Mutating an antibody Fv against a Bacillaceae STAS domain

An asparagine near the end of a helix, offering both its amide side chain and its backbone for hydrogen bonding, lay at the centre of the site on this target, a STAS domain-containing protein from Bacillaceae.

Target sequence: MGKLYDITLQDEKDTVYVKVSGFIKEEDAKVYLSEFQTMVNTINPSSYKLIVDAREQEPVEKKVMGDIIAVLNLYLRAKFKKLVIVNPNSEILKKQVENCVKEVNFKGTFVGSLEEAYNL

Starting Fv: VH: EVQLLESGGGLVQPGGSLRLSCAASGFSNSLATSAWVRQAPGKGLEWVSRIIMFVKLTHYADSVKGRFTISRDNSKNTLYLQMNSLRAEDTAVYYCAGNPLEPPDEFIPGFGLYLAHWGQGTLVTVSS VL: DIQMTQSPSSLSASVGDRVTITCRASQSIEDDLAWYQQKPGKAPKLLIYKASILQTGVPSRFSGSGSGTEFSLTISGLQPDDFATYYCQQVFSKRWTFGQGTKVEIK

A model of the two together, with the target as the first chain:
């Protein structure tokens, strides 16, 4: 309990909705990776849009940056029908994510609102 | 050693009800996906229903939707199929099947959807 | 629902033969396809998942190929143990469907 993230399968919308909030530590990122892989194991991701809502996520410590890279790669390798990230409100985290995106050559779509994410 | 064992089959009148059970043993983890698949005498395989435990979702074939309910009791590691308003065309051997939740070392999206383990089946006969 | 159509419905072959069974989907299912073997009075056995990946313990003479709407199961060097009925199944959609089956008989 007290998880800083929530993974919701919105079956009627063919959407996997992830909300990340607060300060993610290294142990939180590892648990998230495991839970996300378990979910992907039980669905056909190419039939689903992935929306990652990072608006309430706070900056991470430097040692967590490798875990962000691992998460972005997992999103790509799962081959979702559409991959959409709602930009963080935090300018510091936004820069941290931009650096990881460049390093991974991440091809997901970034949007400014949840409404935009659902409309894509 | 993974074992799935169906029970609850038998002879029933049209309009009647039966509950099938599938006891699972030999898993270190819960099943990721569990399903019922039936086979009418001399016919091919027909998927009936599935349950995805991580996200608690159920899906049904059109032919049984509204009449059959899949459920699972994790404390007993047992899958159920409640069959109501039975019809002659529901006559079949009913198999339970599933895949362990334990992930492979290599990342394979949807691996849990493949029915790697099957029971030996239980016969349901619907006849007046 | 996605219809899965197998061909042929049956075939006769000799030990040592190379046989190919095809499966066609009514719409693209990418590579979300399984192949099963079933012998009379027995439960089905998973042979291949994700169109081409061999299940643990399945002999290497079995192979699967295809993507989209067209798929094949090939048995290279048919053995006596391979005379059975074979089914394809899509796991692409929320409602799974099987092909109607292909019976492989000894000649």
């Amino acid at each position: 309990m007290g998880k800083l993230y929530d993974i919701t399968l919105q079956d009627e919308k063919d959407t996997v909705y992830v909300k990340v909030s607060g300060f993610i530590k290294e142990e939180d990122a590892k648990v998230y990776l495991s839970e996300f892989q378990t979910m992907v194991n039980t669905i056909n991701p190419s039939s689903y849009k992935l929306i990652v809502d990072a608006r309430e996520q706070e900056p991470v410590e430097k040692k967590v940056m490798g875990d962000i890279i691992a998460v972005l790669n997992l999103y790509l390798r799962a081959k979702f029908k559409k991959l959409v990230i709602v930009n963080p409100n935090s300018e510091i985290l936004k820069k941290q994510v931009e650096n990881c995106v460049k390093e991974v050559n991440f091809k997901g779509t970034f949007v400014g609102s949840l409404e935009e994410a659902y409309n894509l | 050693e993974v074992q799935l064992l169906e029970s609850g089959g038998g002879l029933v009148q049209p309009g009647g009800s039966l509950r099938l059970s599938c006891a699972a043993s030999g898993f270190s983890n819960s099943l990721a996906t569990s399903a019922w698949v039936r086979q009418a005498p001399g016919k091919g395989l027909e998927w009936v229903s599935r349950i995805i435990m991580f996200v608690k979702l159920t899906h049904y074939a059109d032919s049984v939707k509204g009449r059959f309910t899949i459920s699972r009791d994790n404390s007993k590691n047992t899958l159920y199929l409640q069959m109501n308003s039975l019809r002659a065309e529901d006559t079949a051997v009913y198999y339970c099947a599933g895949n362990p939740l334990e992930p492979p070392d290599e990342f394979i999206p949807g691996f849990g959807l493949y029915l790697a383990h099957w029971g030996q089946g239980t016969l349901v006969t619907v006849s007046s | 629902d996605i219809q899965m159509t197998q061909s042929p419905s049956s075939l006769s072959a000799s030990v040592g033969d190379r046989v190919t069974i095809t499966c066609r989907a009514s719409q693209s299912i990418e590579d979300d396809l399984a192949w099963y073997q079933q012998k009379p009075g027995k439960a089905p056995k998973l042979l291949i998942y994700k169109a081409s990946i061999l299940q643990t313990g399945v002999p290497s003479r079995f192979s699967g190929s295809g993507s989209g709407t067209e798929f094949s199961l090939t048995i290279s060097g048919l053995q006596p143990d391979d005379f059975a009925t074979y089914y394809c199944q899509q796991v692409f959609s929320k409602r799974w469907t099987f092909g109607q089956g292909t019976k492989v008989e000894i000649k």

All structures and outcomes were computational predictions, and none was measured. Binder residues are labelled heavy or light and numbered sequentially along each chain; all other residues are the target's. Each variant was made from, and compared with, the current lead, initially the starting Fv.

1. Heavy F54H in CDR-H2 changed a ring that rested on Thr38 and Met39, while heavy G110Y in CDR-H3 replaced a glycine whose backbone hydrogen-bonded to that of Val40. The variant scored far below the lead and could not be placed reliably on the target. A tyrosine may not fit where backbones approach so closely, although neither mutation was tested alone.

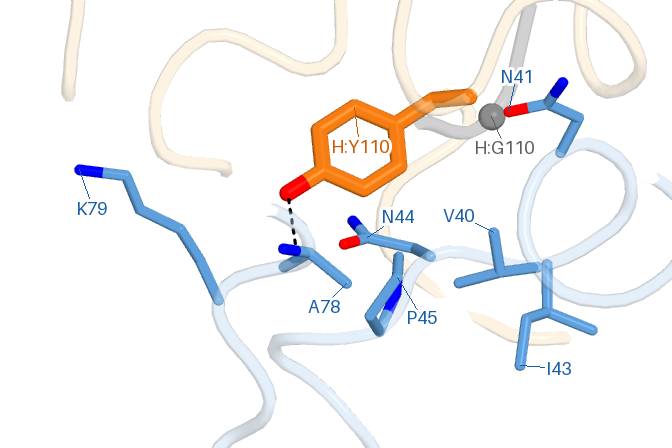
Heavy G110Y near target Val40, Asn41 and Ile43, with the old side chain gray, the new one orange and target residues blue. The close-ups each come from a single predicted structure, whose polar contacts are dashed; the discussion ignores those that don't recur across predictions.

2. Heavy F54I altered the same ring, and light D32E lengthened a CDR-L1 aspartate hydrogen-bonded to Asn44. Predicted affinity was essentially unchanged. The isoleucine kept only the Thr38 contact, the glutamate merely packed against Asn44, and two CDR-H3 hydrogen bonds to Asn41 disappeared, suggesting that these interactions were dispensable.

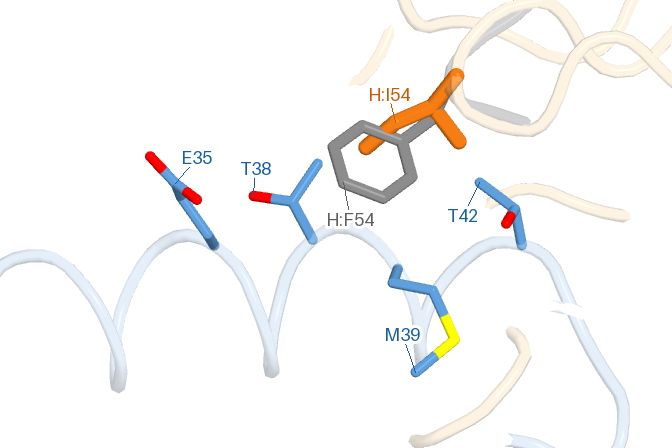
Heavy F54I beside target Thr38 and Met39.

3. Heavy L57V shortened a CDR-H2 residue touching Asp11, and light F92Y added a hydroxyl to a CDR-L3 residue whose backbone bonded to Asn44. This variant scored above the lead and replaced it. The valine touched Leu9 as well as Asp11, and the tyrosine gained a backbone hydrogen bond with Ser47. Either addition might have outweighed the contacts lost in CDR-H3.

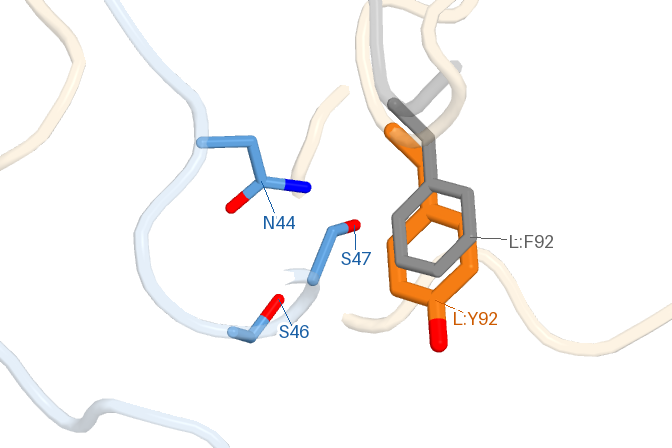
Light F92Y beside target Asn44, Ser46 and Ser47.

4. In CDR-H3, heavy F107Y modified a ring nestled among Gln37, Val40, Leu74, Arg77 and Ala78, and heavy L113I changed a leucine lying on Thr42, Ile43 and Asn44. The variant scored level with the lead. The tyrosine hydrogen-bonded to the Leu74 backbone but left Val40 and Ala78, and the isoleucine left Thr42. New polar contacts may simply have offset lost packing.

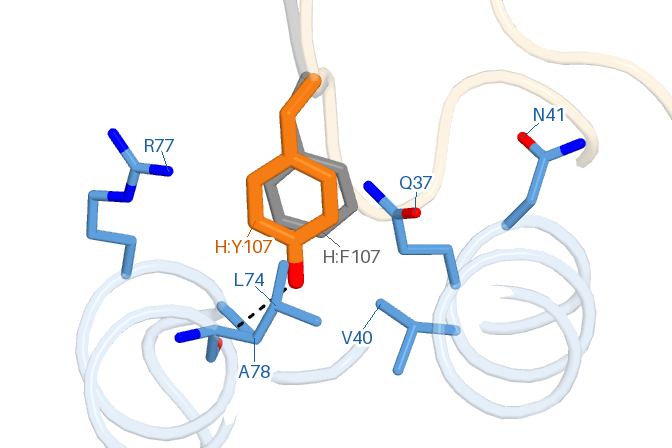
Heavy F107Y among target Gln37, Val40, Leu74, Arg77 and Ala78.

5. Heavy F111Y changed a CDR-H3 residue that only grazed Asn41, and light D32L removed the carboxylate bonded to Asn44. Predicted affinity was higher, and both mutations were kept. Heavy Tyr111 made a backbone-to-backbone hydrogen bond with Asn41, while light Leu32 packed on Asn44; light Tyr92 lost its Ser47 bond. Better backbone pairing or avoiding the cost of burying a charge could explain the gain.

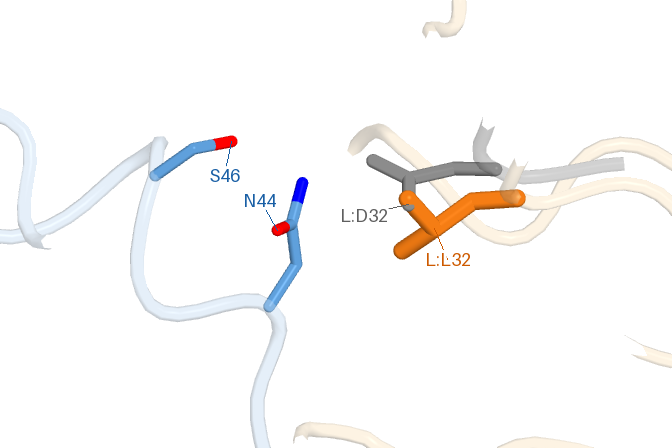
Light D32L beside target Asn44 and Ser46.

6. Heavy P109F replaced a CDR-H3 proline on Pro45 and Ala78, while heavy Y111K and light Y92Q replaced tyrosines whose backbones bonded to Asn41 and Asn44, respectively. The variant scored below the lead. Both bonds vanished, and the new phenylalanine spread onto Val40, Leu74 and Arg77 as heavy Phe107 withdrew from Gln37, Val40 and Leu74. The two rings apparently competed for one surface.

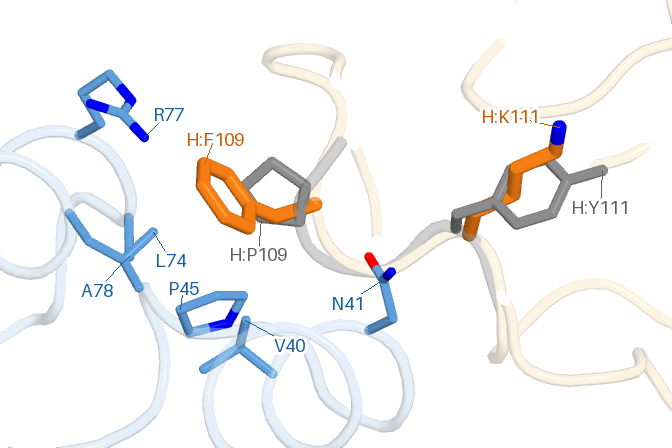
Heavy P109F and Y111K near target Val40, Asn41, Pro45 and Leu74.

7. In CDR-L1, light E30S shortened a glutamate hydrogen-bonded to Ser46, and light L32H replaced the leucine against Asn44. Predicted affinity was lower. The serine made no lasting contact, whereas the histidine both packed on Asn44 and hydrogen-bonded to it. One bond had been traded for another, so the contacts did not readily explain the decline.

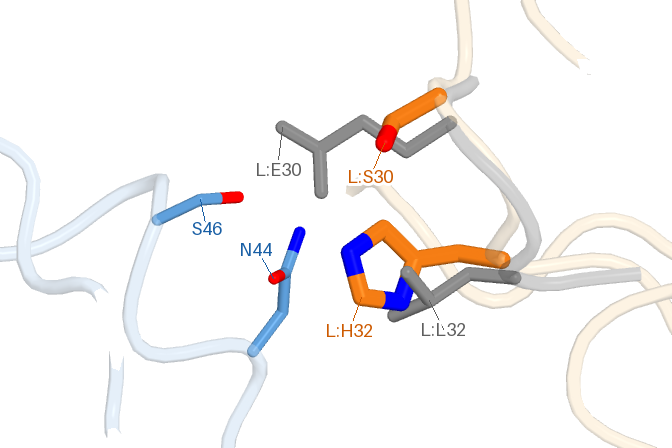
Light L32H and E30S beside target Asn44 and Ser46.

8. Heavy F107R put a charge in place of the ring on the Val40 and Leu74 patch. It came with heavy I108F, at a position barely reaching Asn41, and heavy L113I, over Thr42 to Asn44. The variant scored far below the lead. The arginine found no stable partner, the new phenylalanine hardly touched the target, and heavy Tyr111 lost its Asn41 bond. A cation probably suited this largely nonpolar patch beside Arg77 poorly, though its effect was not isolated.

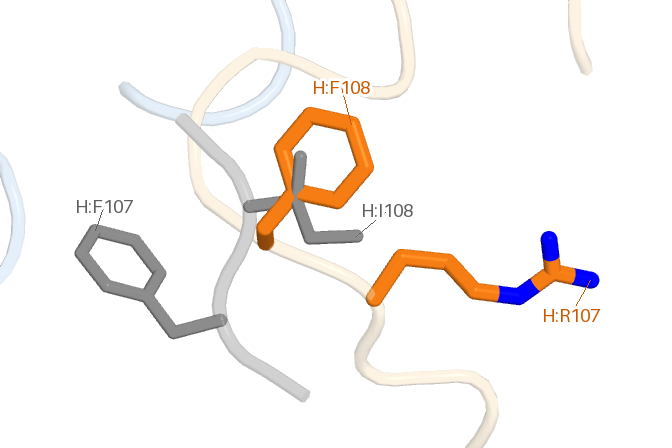
Heavy F107R and I108F, with the old binder laid onto the new pose and no target residue close enough to draw.

9. Heavy G112F added a ring to a CDR-H3 glycine that paired with the Asn41 backbone. This single mutation scored above the lead and was carried forward. The backbone bond survived, and the ring covered Thr38, Asn41 and Thr42, probably filling vacant space along the helix. Heavy Thr33 and Arg50 also gained contacts with Thr42.

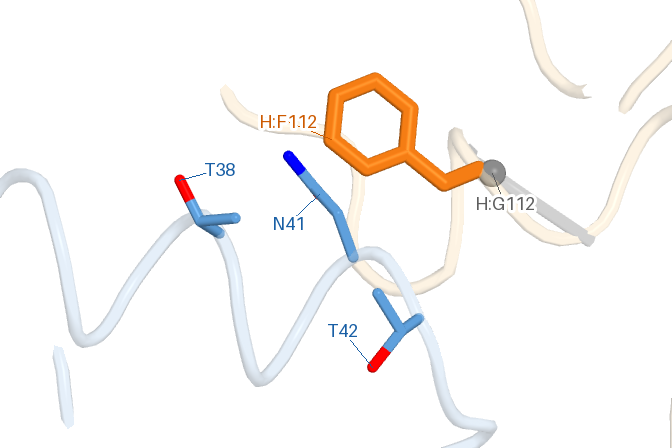
Heavy G112F against target Thr38, Asn41 and Thr42.

10. Light Y92F restored the original phenylalanine at a position bonded through its backbone to Asn44. Predicted affinity held steady, and the lead stayed. The bond persisted, so the hydroxyl seemed unnecessary, hinting that heavy L57V had supplied the gain in variant 3.

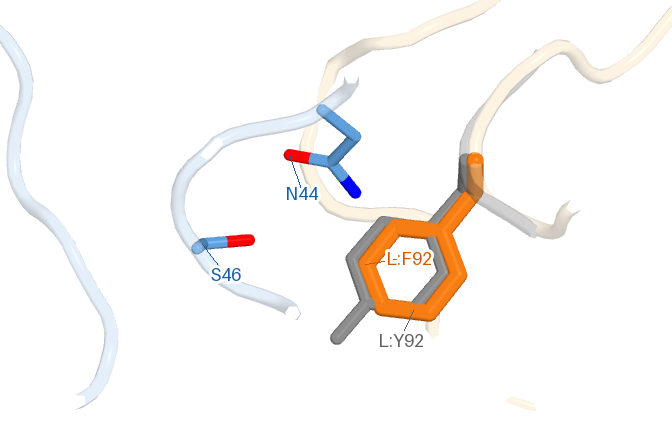
Light Y92F beside target Asn44 and Ser46.

11. Heavy H59G removed a CDR-H2 side chain that packed on and hydrogen-bonded to Asp11. Alongside it, heavy G110D changed the glycine paired with Val40, and heavy L113I the leucine over Thr42 to Asn44. Predicted affinity was much lower, and no dependable binding arrangement emerged. Since heavy Ile113 had been tolerated in variant 4, the lost histidine or crowding at the glycine position seemed likelier causes.

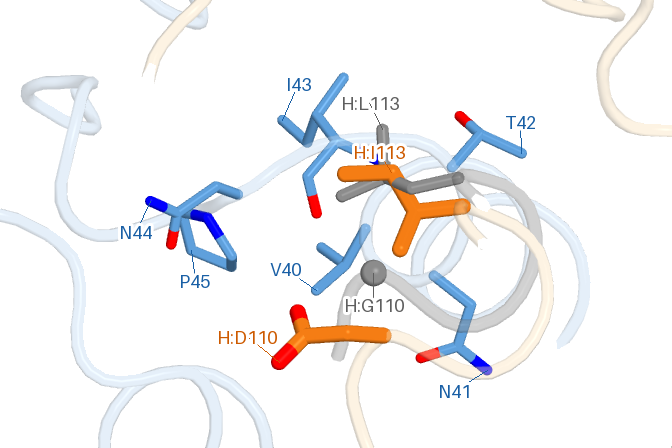
Heavy L113I and G110D along target Val40 to Pro45.

12. Heavy G110I placed a branched side chain on the glycine bonded to Val40, and heavy F112D exchanged the ring covering Thr38, Asn41 and Thr42 for a carboxylate. The result scored far below the lead. The isoleucine lost the Val40 bond, the aspartate retained only Asn41, and heavy Tyr111 lost its backbone pairing. Crowding and lost packing may both have contributed.

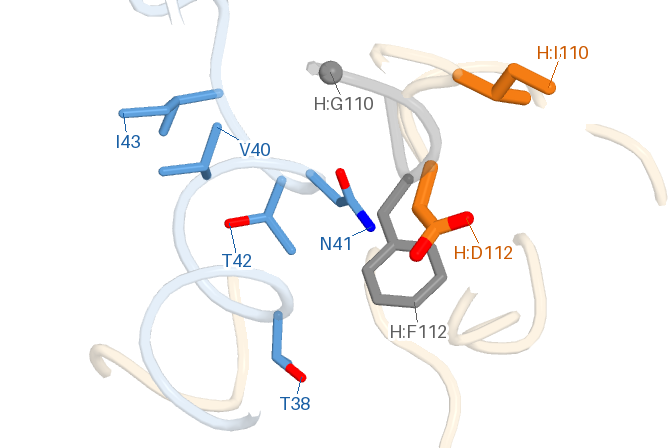
Heavy F112D and G110I near target Thr38, Val40, Asn41 and Thr42.

13. Light L32I and light Y92W changed residues that met Asn44 through packing and a backbone bond, respectively. The variant scored about the same as the lead. Both interactions remained, suggesting that this edge of the site accepted some variation in side-chain shape.

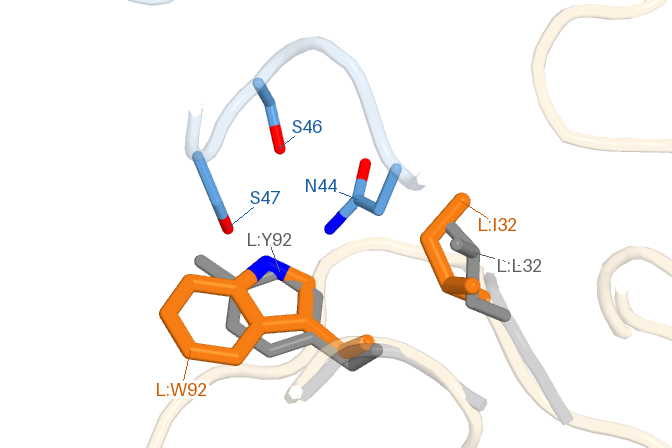
Light Y92W and L32I near target Asn44, Ser46 and Ser47.

14. Heavy T33V changed a CDR-H1 threonine on Thr42, heavy F54K replaced the ring on Thr38, and heavy N99H altered a CDR-H3 residue with no consistent target contact. Predicted affinity was higher, making this the current lead. The valine still packed on Thr42, while neither the lysine nor the histidine engaged the target. Heavy Pro109 regained Val40, and heavy Gly110 added a backbone bond to Ile43. The loop may have settled more favorably, but no single mutation could be credited.

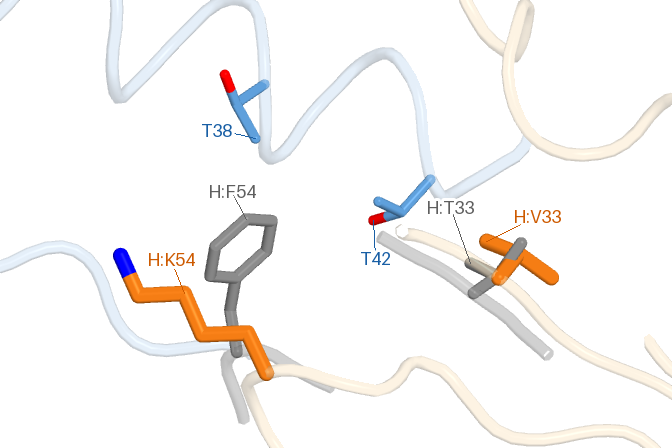
Heavy T33V and F54K near target Thr38 and Thr42.

15. Heavy I52Y enlarged a CDR-H2 residue resting on Thr42. The variant scored on a par with the lead and was not kept. The tyrosine reached Leu9 as well, but heavy Val33 lost Thr42, so the changes plausibly cancelled.

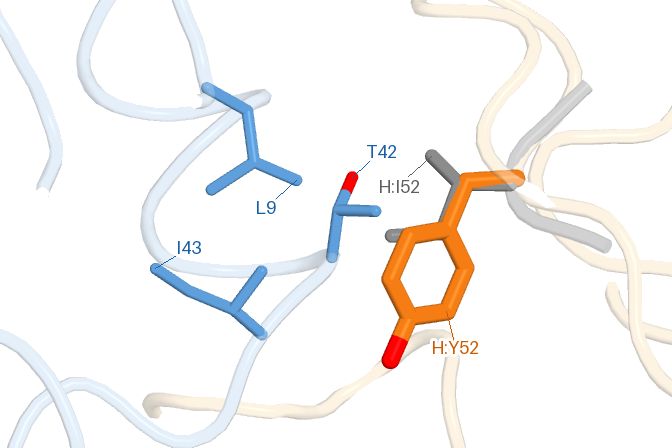
Heavy I52Y near target Leu9 and Thr42.

16. Heavy I108S shrank the residue grazing Asn41, and heavy F112G removed the ring over Thr38, Asn41 and Thr42. This pair scored below the lead. The serine gained a backbone hydrogen bond with Asn41 and the glycine kept its own, but the ring's packing was gone. As variant 9 had suggested, covering the helix seemed to matter.

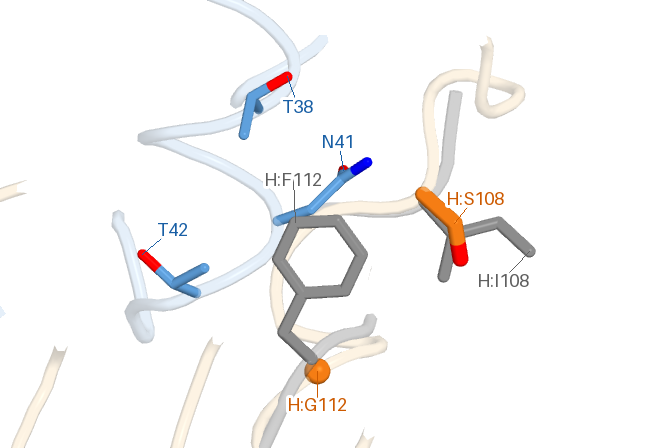
Heavy F112G and I108S near target Thr38, Asn41 and Thr42.

17. Light E30F replaced the glutamate bonded to Ser46. Predicted affinity barely moved, and the lead stood. The phenylalanine made no persistent contact, so that bond apparently contributed little. This cast suspicion on light His32 in variant 7, although it was never tested alone.

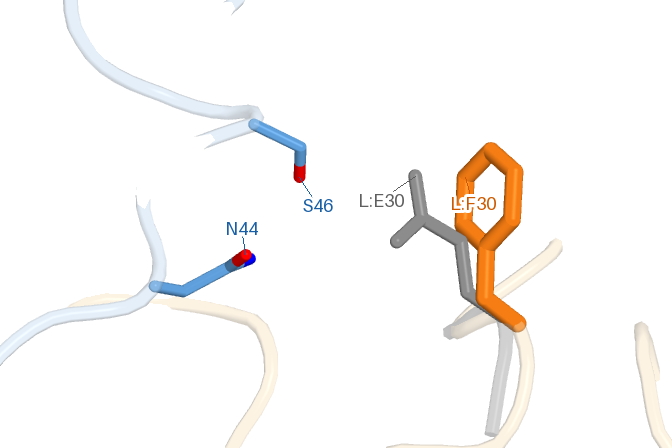
Light E30F near target Asn44 and Ser46.

The best design was variant 14, which scored far above the starting Fv and had a confidently predicted interface. It carried heavy T33V, F54K, L57V, N99H, F111Y and G112F, with light D32L and F92Y.

Final Fv: VH: EVQLLESGGGLVQPGGSLRLSCAASGFSNSLAVSAWVRQAPGKGLEWVSRIIMKVKVTHYADSVKGRFTISRDNSKNTLYLQMNSLRAEDTAVYYCAGHPLEPPDEFIPGYFLYLAHWGQGTLVTVSS VL: DIQMTQSPSSLSASVGDRVTITCRASQSIEDLLAWYQQKPGKAPKLLIYKASILQTGVPSRFSGSGSGTEFSLTISGLQPDDFATYYCQQVYSKRWTFGQGTKVEIK

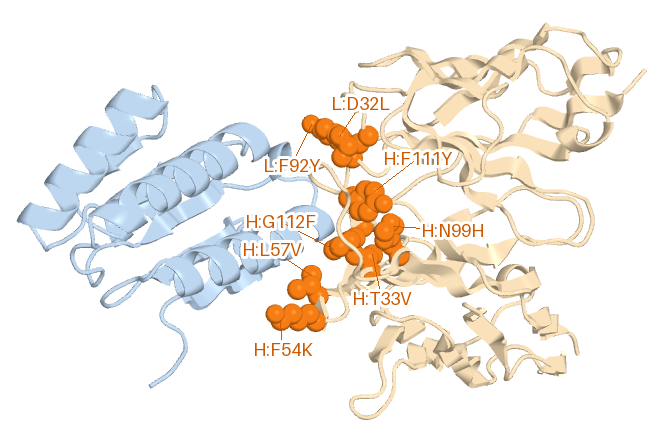
The final complex, with the target pale blue, the binder pale orange and side chains that differ from the start as orange spheres.

The predictions favored a CDR-H3 that paired its backbone with target Val40, Asn41 and Ile43, flanked by aromatic packing. That meant a ring at heavy 107 on the Val40 and Leu74 patch, proline at heavy 109, glycine at heavy 110, tyrosine at heavy 111 and, most directly supported, phenylalanine at heavy 112 over Thr38 to Thr42. Around this core, they favored valine at heavy 57 near Leu9 and, beside Asn44, an aliphatic residue at light 32 and an aromatic one at light 92. Heavy His59 and light Lys94 supplied polar partners for Asp11, though neither was tested alone. Heavy 54 and light 30 appeared permissive.

Changes to avoid, all inferred from combined mutations, were any side chain at heavy 110, a charge at heavy 107 or 112, and a competing ring at heavy 109. Extra hydrogen bonds did not reliably raise predicted affinity when packing was given up for them.